Designing a minibinder against a Streptomyces PLAT domain

The site on this Streptomyces PLAT domain-containing protein poses a mixed chemical problem. Its loops and strands place greasy side chains beside acidic and basic ones, with stretches of backbone open to hydrogen bonding. A binder has to cover the greasy parts without stranding a charge.

Target sequence: MAEQIKRVTVTFQTSTQDVGEKIIYRTTETLPDSRVFLGLAGREFRCATGSADEQRKLLAGSIETFVFGSDSNVRSVAANDPTHRTMENVRAYPVYIRFEPQPNASDPQEDDWCLEHVRVGIEGAAGGRVDLEALEGEERIFLGSDGGHVLYLQPGAAQTWG

The 78-residue starting binder: GFRYYRADVVIHFAGRPPQPKTERLKSLYDPDVVRDAFIEEERKITKAQARRQGQPPLAPLLEAIDAVITLESTDEDR

Predicted complex (target, then binder):
């Protein structure tokens, strides 16, 4: 009797643009046609809202929340529905964020997304809960064509991180 | 005004092939100052990033970061 997933909530904090007096400055937000995916329970779910044009970019300094399943706010709800998977599946497969840079970008800096914090909350239909968190505020990373596209939050049950 | 640089970067992890990348930076400072500041910041970012991007993660094995900073344009050029 496997507990079904009820709701998955992903929150991203995109790094603020460098401000004030600094020696170097970098761009942190996504490009308009870049895509962000949550890998969970052996599936991928696209982190995009249904209609807002500003949701085409994860803006510098923003905190953005994407909800799958119950009370979903993402586009293509049926294609992004986690409720056909179980809480056991959550632990059996890796949990990760995958960044897909905008196609045909000629400037490598335009391919990068700078993350400061990621939180994933997973609720089961019978009250089960899994909470995952990465980066914890002080260490930012860049996902992009040169720096790697995937941030792992949890290994699958068949793998060990060493 | 600002100067717009290309950074050609090579990241060295112990026991791995050198990993090249390219970054774009802007700064009010000369290339040598920019290089030093970039390397200092990039060590922190690369270490955190490597811990979470592979299975298994590689972060504990970072040996060095090399960078060559090339001026591409200035505010006067744009």
């Amino acid at each position: 009797m496997a507990e079904q997933i009820k709701r998955v909530t992903v929150t991203f904090q995109t790094s603020t643009q460098d401000v004030g007096e600094k020696i170097i400055y970098r761009t942190t937000e996504t490009l308009p046609d870049s895509r962000v995916f949550l890998g969970l329970a052996g599936r991928e779910f696209r982190c995009a809202t249904g209609s807002a044009d500003e949701q085409r970019k994860l803006l510098a300094g923003s905190i953005e929340t994407f909800v799958f399943g119950s009370d979903s706010n993402v586009r293509s709800v049926a294609a992004n529905d986690p409720t056909h998977r179980t809480m056991e599946n959550v632990r059996a497969y890796p949990v990760y964020i995958r960044f897909e840079p905008q196609p045909n970008a000629s400037d490598p800096q335009e391919d990068d997304w700078c993350l400061e914090h990621v939180r994933v909350g997973i609720e089961g239909a019978a009250g089960g809960r899994v909470d995952l968190e990465a980066l914890e505020g002080e260490e930012r990373i860049f996902l992009g064509s040169d720096g790697g596209h995937v941030l792992y939050l949890q290994p699958g049950a068949a793998q060990t991180w060493g | 005004g600002f100067r717009y640089y290309r950074a050609d970067v090579v990241i060295h992890f112990a026991g791995r092939p050198p990993q090249p990348k390219t970054e774009r930076l802007k700064s009010l400072y000369d290339p040598d100052v920019v290089r030093d500041a970039f390397i200092e910041e990039e060590r922190k970012i690369t270490k955190a990033q490597a811990r979470r991007q592979g299975q298994p993660p590689l972060a504990p094995l970072l040996e060095a970061i090399d960078a060559v900073i090339t001026l591409e344009s200035t505010d006067e050029d744009r």

The binder begins with its second strand against the target loop around Tyr25, and its first helix running from target Ile23 past Phe142 to Tyr152. However plausible they look, all structures and binding effects here are computed, not measured.

Trial 1. Problem: Is Glu42Asp likely to harm binding? Solution: Yes, the predicted harm is large. Glu42, on the binder's first helix, forms a salt bridge with target Arg26, and the variant has no reliable pose. Aspartate keeps the charge but is one carbon shorter, so reach probably matters.

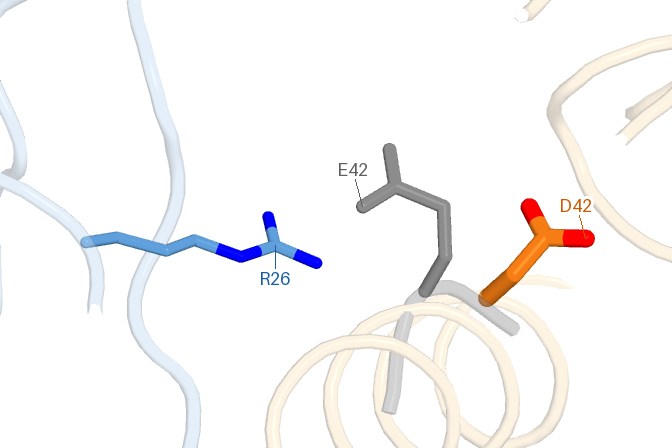
Glu42Asp laid onto the earlier pose near target Arg26, with the old side chain gray, the new one orange and target residues blue, as in all the close-ups. Throughout, dashed lines are the polar contacts of just the one model drawn; some don't hold up in repeat predictions, and the text doesn't count them.

Trial 2. Problem: Does Lys21Asn/Glu42Trp bind better or worse than the best design so far? Solution: Worse, by prediction. The binder's strand residue Lys21 rests against target Asp146, and Glu42 pairs with target Arg26. Both complementary charges disappear and the placement becomes uncertain, but either edit could be responsible.

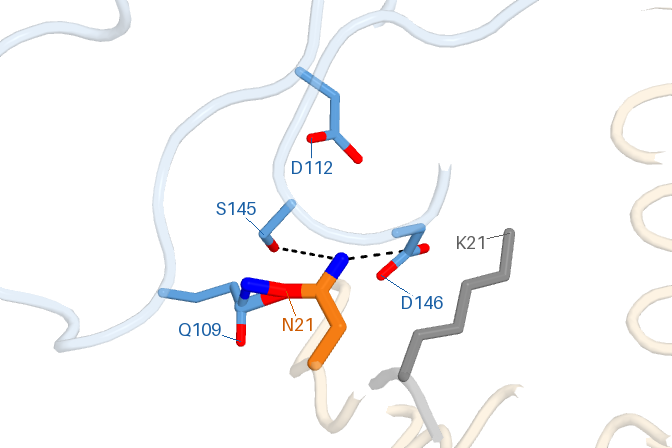
Lys21Asn with target Gln109, Asp112, Ser145 and Asp146.

Trial 3. Problem: Would you expect Lys21Arg/Tyr29Asp/Glu41Leu to improve or spoil binding? Solution: It is predicted to spoil it badly. Binder position 21 stays positive, but the loop residue Tyr29 gives up its ring against target Ile23, and the helix residue Glu41 can no longer form its salt bridge with target Arg140. No dependable pose remains to separate these effects.

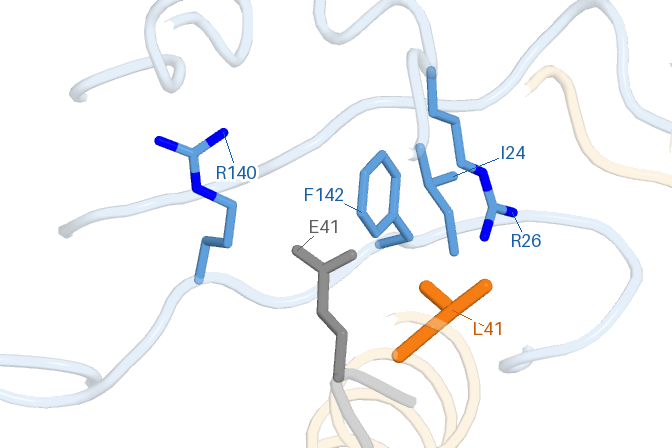
Glu41Leu with target Ile24, Arg26, Arg140 and Phe142.

Trial 4. Problem: Is Glu41Ile likely to be harmful? Solution: Yes, severely so in the model. This edit alone removes the acid facing target Arg140 and leaves the binder without a convincing position. A branched hydrocarbon seems a poor fit for these polar surroundings.

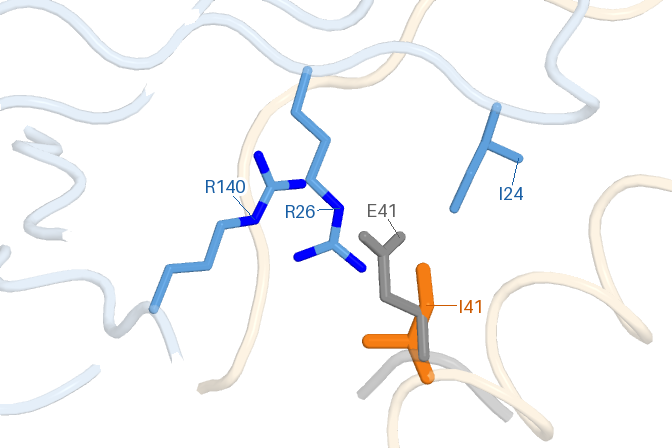
Glu41Ile laid onto the earlier pose, with target Ile24, Arg26 and Arg140.

Trial 5. Problem: Tell me whether Phe38Arg/Glu41Gln/Glu42Pro leaves binding better or worse. Solution: Far worse, as computed. The binder's Phe38 lies against target Ile24 and Arg26, so arginine there would put like charges together. Both helix salt bridges also lose their acids, and proline may distort the helix. Any of these could explain why the pose is unresolved.

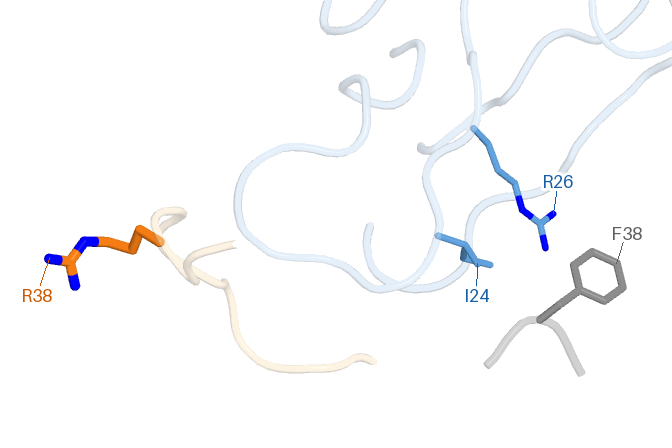
Phe38Arg laid onto the earlier pose, with target Ile24 and Arg26.

Trial 6. Problem: Does Glu42Ser/Gln49Leu tend to improve or spoil binding? Solution: The prediction is that it spoils it. The binder's Gln49, further along the helix, touches target Ile141 and Phe142 and hydrogen-bonds to the Phe142 backbone. Leucine's side chain cannot make that bond, serine cannot replace the salt bridge to target Arg26, and no trustworthy pose emerges.

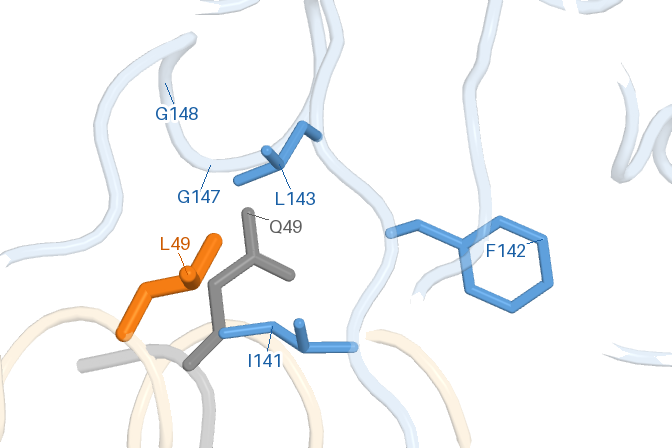
Gln49Leu with target Ile141, Phe142, Leu143, Gly147 and Gly148.

Trial 7. Problem: Is Arg24Asp/Pro57Phe likely to hurt? Solution: Yes, the expected loss is large. The binder's strand residue Arg24 only grazes target Asp107 and Gln109, while Pro57, in the second helix, rests on target Trp161. The variant cannot be placed with confidence. Repulsion from Asp107 or crowding by the new ring could contribute.

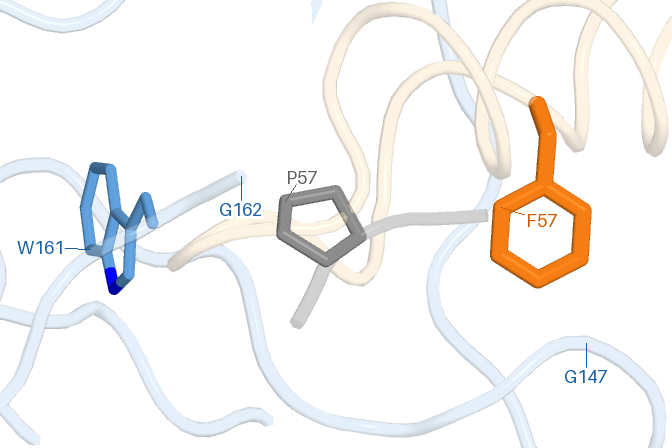
Pro57Phe laid onto the earlier pose, with target Gly147, Trp161 and Gly162.

Trial 8. Problem: Does Lys26Arg leave binding better or worse? Solution: Better, by prediction. This binder strand position keeps its packing and backbone hydrogen bond with target Tyr25, and arginine adds a hydrogen bond to target Gln17. Its longer reach and extra donors probably explain the gain. The edit is carried forward.

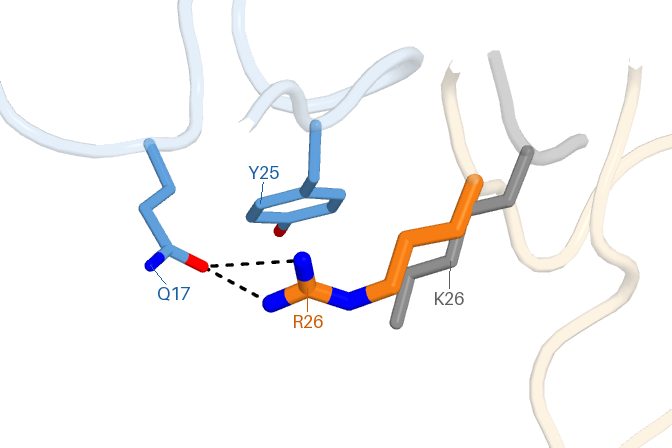
Lys26Arg with target Gln17 and Tyr25.

Trial 9. Problem: Would Glu41His/Pro57Tyr improve or spoil binding? Solution: It is computed to spoil it greatly. In the best design so far, Glu41 lies against target Val19 and Gly20, and Pro57 against target Trp161. Aromatic rings at both positions leave the pose in doubt. Since Glu41 lacks its Arg140 salt bridge here, that pairing may not be its whole role.

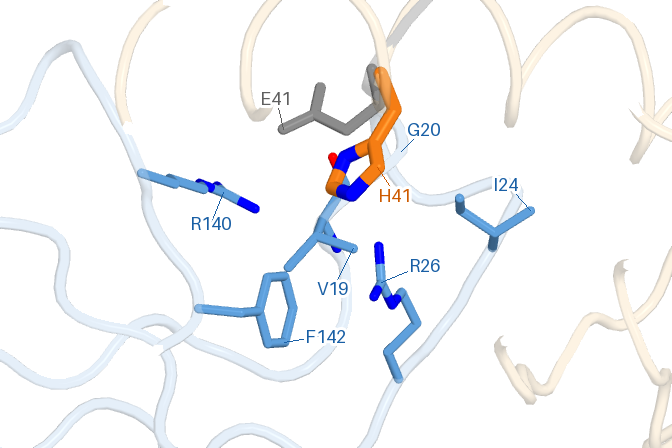
Glu41His laid onto the earlier pose, with target Val19, Gly20, Ile24, Arg26, Arg140 and Phe142.

Trial 10. Problem: Is Leu28Ile/Tyr29Met/Ala48Gly likely to be harmful? Solution: Yes, harm is predicted. In the binder's loop, Leu28 brushes target Ile23 and Tyr29 sits against it, while Ala48 touches target Glu139. The variant has no settled placement, perhaps because glycine loosens the helix or methionine covers Ile23 less well than a ring.

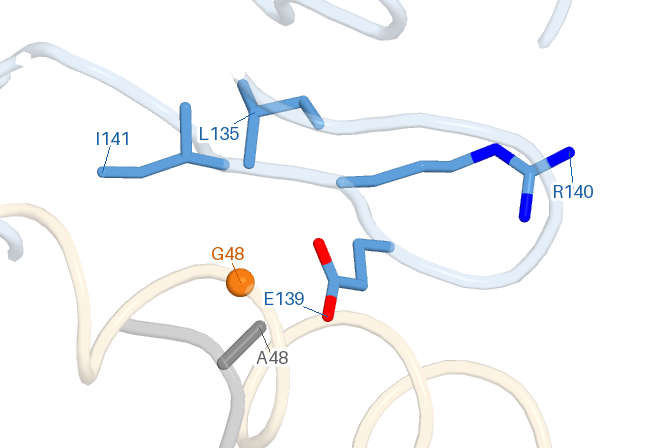
Ala48Gly with target Leu135, Glu139, Arg140 and Ile141.

Trial 11. Problem: Tell me whether Arg26Gly/Leu28Pro binds better or worse. Solution: Much worse, in the model. Glycine removes the binder side chain that reaches target Gln17 and lies on target Tyr25. Proline restricts the nearby backbone, where Leu28 only skims target Ile23. Together they may unsettle the strand pairing, and no credible pose is found.

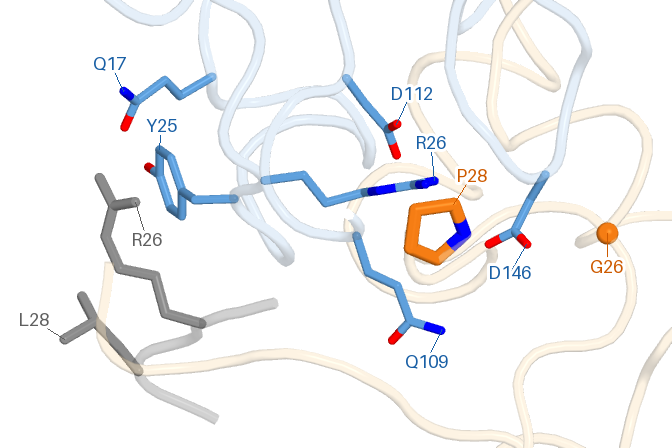
Arg26Gly/Leu28Pro laid onto the earlier pose, with target Gln17, Tyr25, Arg26, Gln109, Asp112 and Asp146.

Trial 12. Problem: Does Arg52Tyr/Gln53Met tend to improve or spoil binding? Solution: It is predicted to improve it. Late in the binder's first helix, Tyr52 gives up arginine's salt bridge with target Glu139 and contact with Leu151. It packs against target Ala134 and Leu135, hydrogen-bonds to Glu139 and the Leu135 backbone, and keeps the backbone bond to Tyr152. Met53 trades a hydrogen bond to the target's Gly147 backbone for packing against Ile141, Leu143, Gly147, Gly148 and Val150. Binder Val33 also regains contact with target Ile23. Better coverage of greasy surface may explain the gain, and both edits are kept.

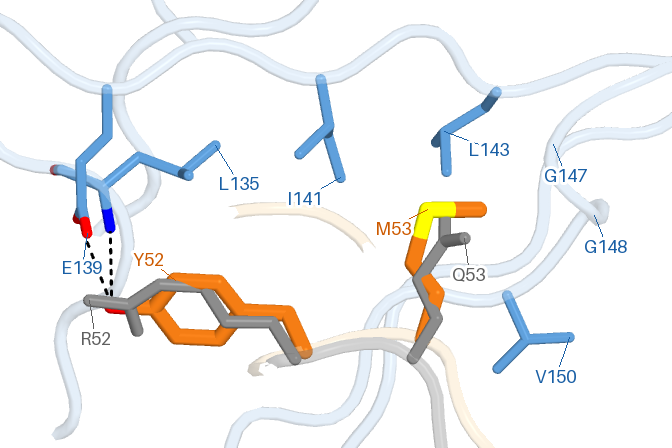
Arg52Tyr/Gln53Met with target Leu135, Glu139, Ile141, Leu143, Gly147, Gly148 and Val150.

Trial 13. Problem: Is Leu25Ile/Tyr29Phe/Glu42Gly likely to harm binding? Solution: Yes, a loss is expected. The binder's Ile25 retains contact with target Ile24 and adds target Arg26, and Phe29 still covers target Ile23. Gly42, however, loses the salt bridge to target Arg26 and makes no lasting contact, so it is the likeliest cause.

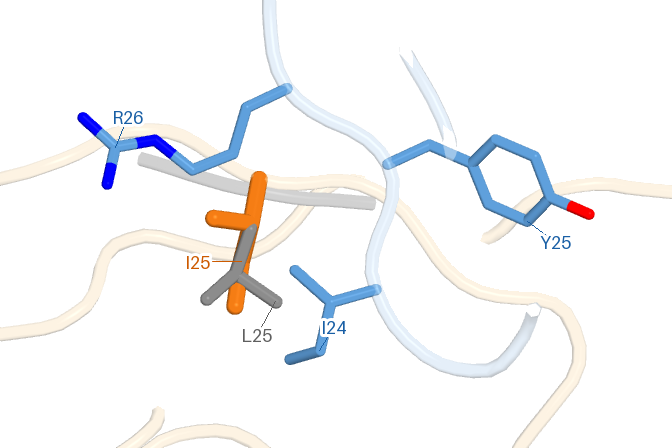
Leu25Ile with target Ile24, Tyr25 and Arg26.

Trial 14. Problem: Does Gln49Val/Tyr52Arg leave binding better or worse? Solution: Far worse, as modelled. The binder's Val49 still touches target Ile141 but loses the bond to the Phe142 backbone. Arg52 touches only target Leu151, giving up tyrosine's packing and all three hydrogen bonds at this position. Binder Glu41 also leaves target Gly20. Two neighboring anchors seem to weaken together.

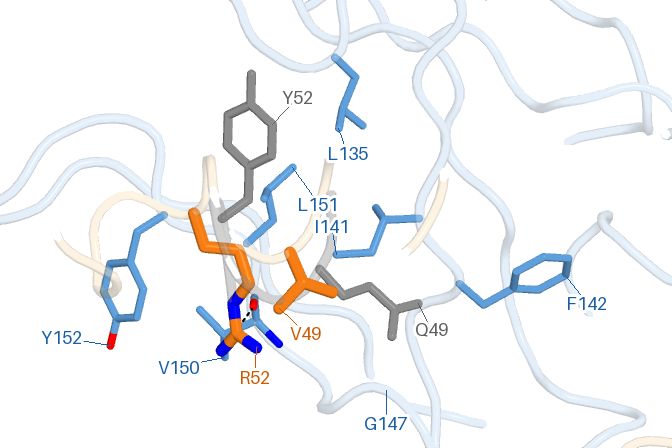
Gln49Val/Tyr52Arg with target Leu135, Ile141, Phe142, Gly147, Val150, Leu151 and Tyr152.

Trial 15. Problem: Would Glu23Lys/Met53Asn/Pro57Ala improve or spoil binding? Solution: It improves the predicted binding. On the binder's strand, Glu23 pairs with target Arg26 but sits near target Asp146. Lysine reverses this, bridging to Asp146 while lying near the like charge of Arg26. Asn53 exchanges methionine's packing for a hydrogen bond to the target's Val150 backbone, and binder Tyr52 gains contact with target Leu151. Neither residue at binder position 57 holds a steady contact. These trades do not clearly explain the gain, but all three edits are carried forward.

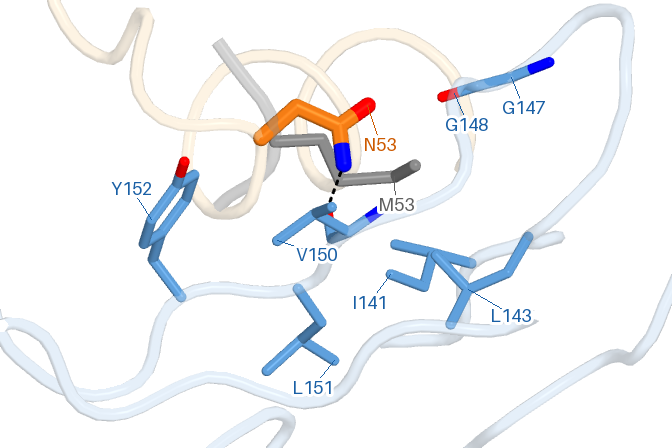
Met53Asn with target Ile141, Leu143, Gly147, Gly148, Val150, Leu151 and Tyr152.

Trial 16. Problem: Is Phe38Glu likely to be harmful? Solution: Yes, the computed penalty is large. The binder's Phe38 packs against target Ile24, and with glutamate there the pose becomes unreliable. Both charges have now been tried here, suggesting that this position needs a nonpolar side chain, whether for the interface or the binder's own fold.

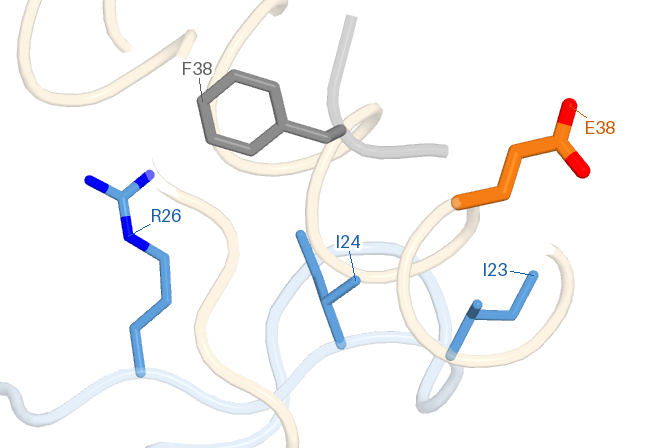
Phe38Glu laid onto the earlier pose, with target Ile23, Ile24 and Arg26.

Trial 17. Problem: Tell me whether Lys21Arg/Tyr29His binds better or worse. Solution: Better, by prediction, and both edits are kept. The binder's Arg21 stays against target Asp146, though without lysine's hydrogen bond to its backbone, and His29 takes over the packing on target Ile23. The contacts do not account for the improvement.

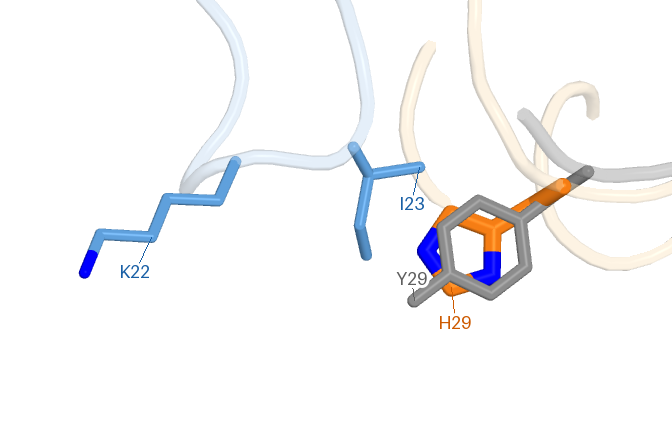
Tyr29His with target Lys22 and Ile23.

That last variant is the best overall, with a confidently modelled interface and far better predicted binding than the start. It carries Lys21Arg/Glu23Lys/Lys26Arg/Tyr29His/Arg52Tyr/Gln53Asn/Pro57Ala.

Final sequence: GFRYYRADVVIHFAGRPPQPRTKRLRSLHDPDVVRDAFIEEERKITKAQARYNGQPALAPLLEAIDAVITLESTDEDR

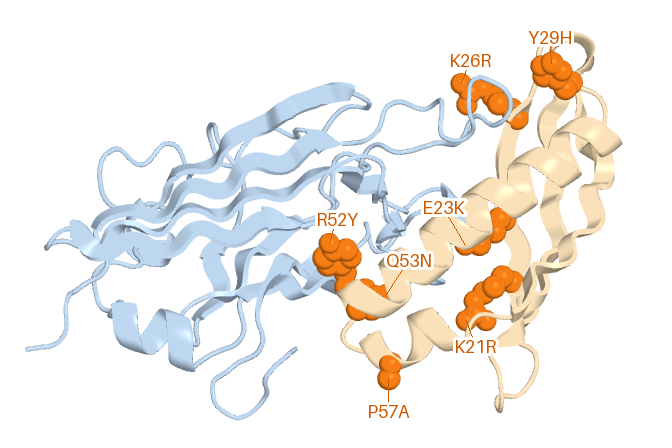
The final complex, with the target pale blue, the binder pale orange and the side chains that differ from the start as orange spheres.

So what does this target want? On the binder's strand, the predictions favor arginine at 26, pairing its backbone with target Tyr25 while reaching Gln17, and a positive side chain at 21 beside target Asp146. Around target Ile23 and Ile24, they favor packing from binder Leu25, Val33, Val34 and Ala37, with a ring at 29.

Along the helix, they favor glutamate at 42 for target Arg26, and keeping Glu41 and Phe38, although Phe38 has no steady target contact in the final model. Further on, binder Ile45 covers target Phe142 and Arg51 pairs with target Glu139. The favored partners for the target's backbone are Gln49 at Phe142, Tyr52 at Leu135 and Tyr152, and Asn53 at Val150, though these were only tested alongside other edits, and methionine is also accommodated at 53.

The clearest things to avoid, by prediction, are a shortened acid at binder position 42, a branched hydrocarbon at 41 and an acid at 38. Combinations that introduce glycine or proline into the binding strand, the following loop or the first helix, or a bulky ring at 57, are also disfavored.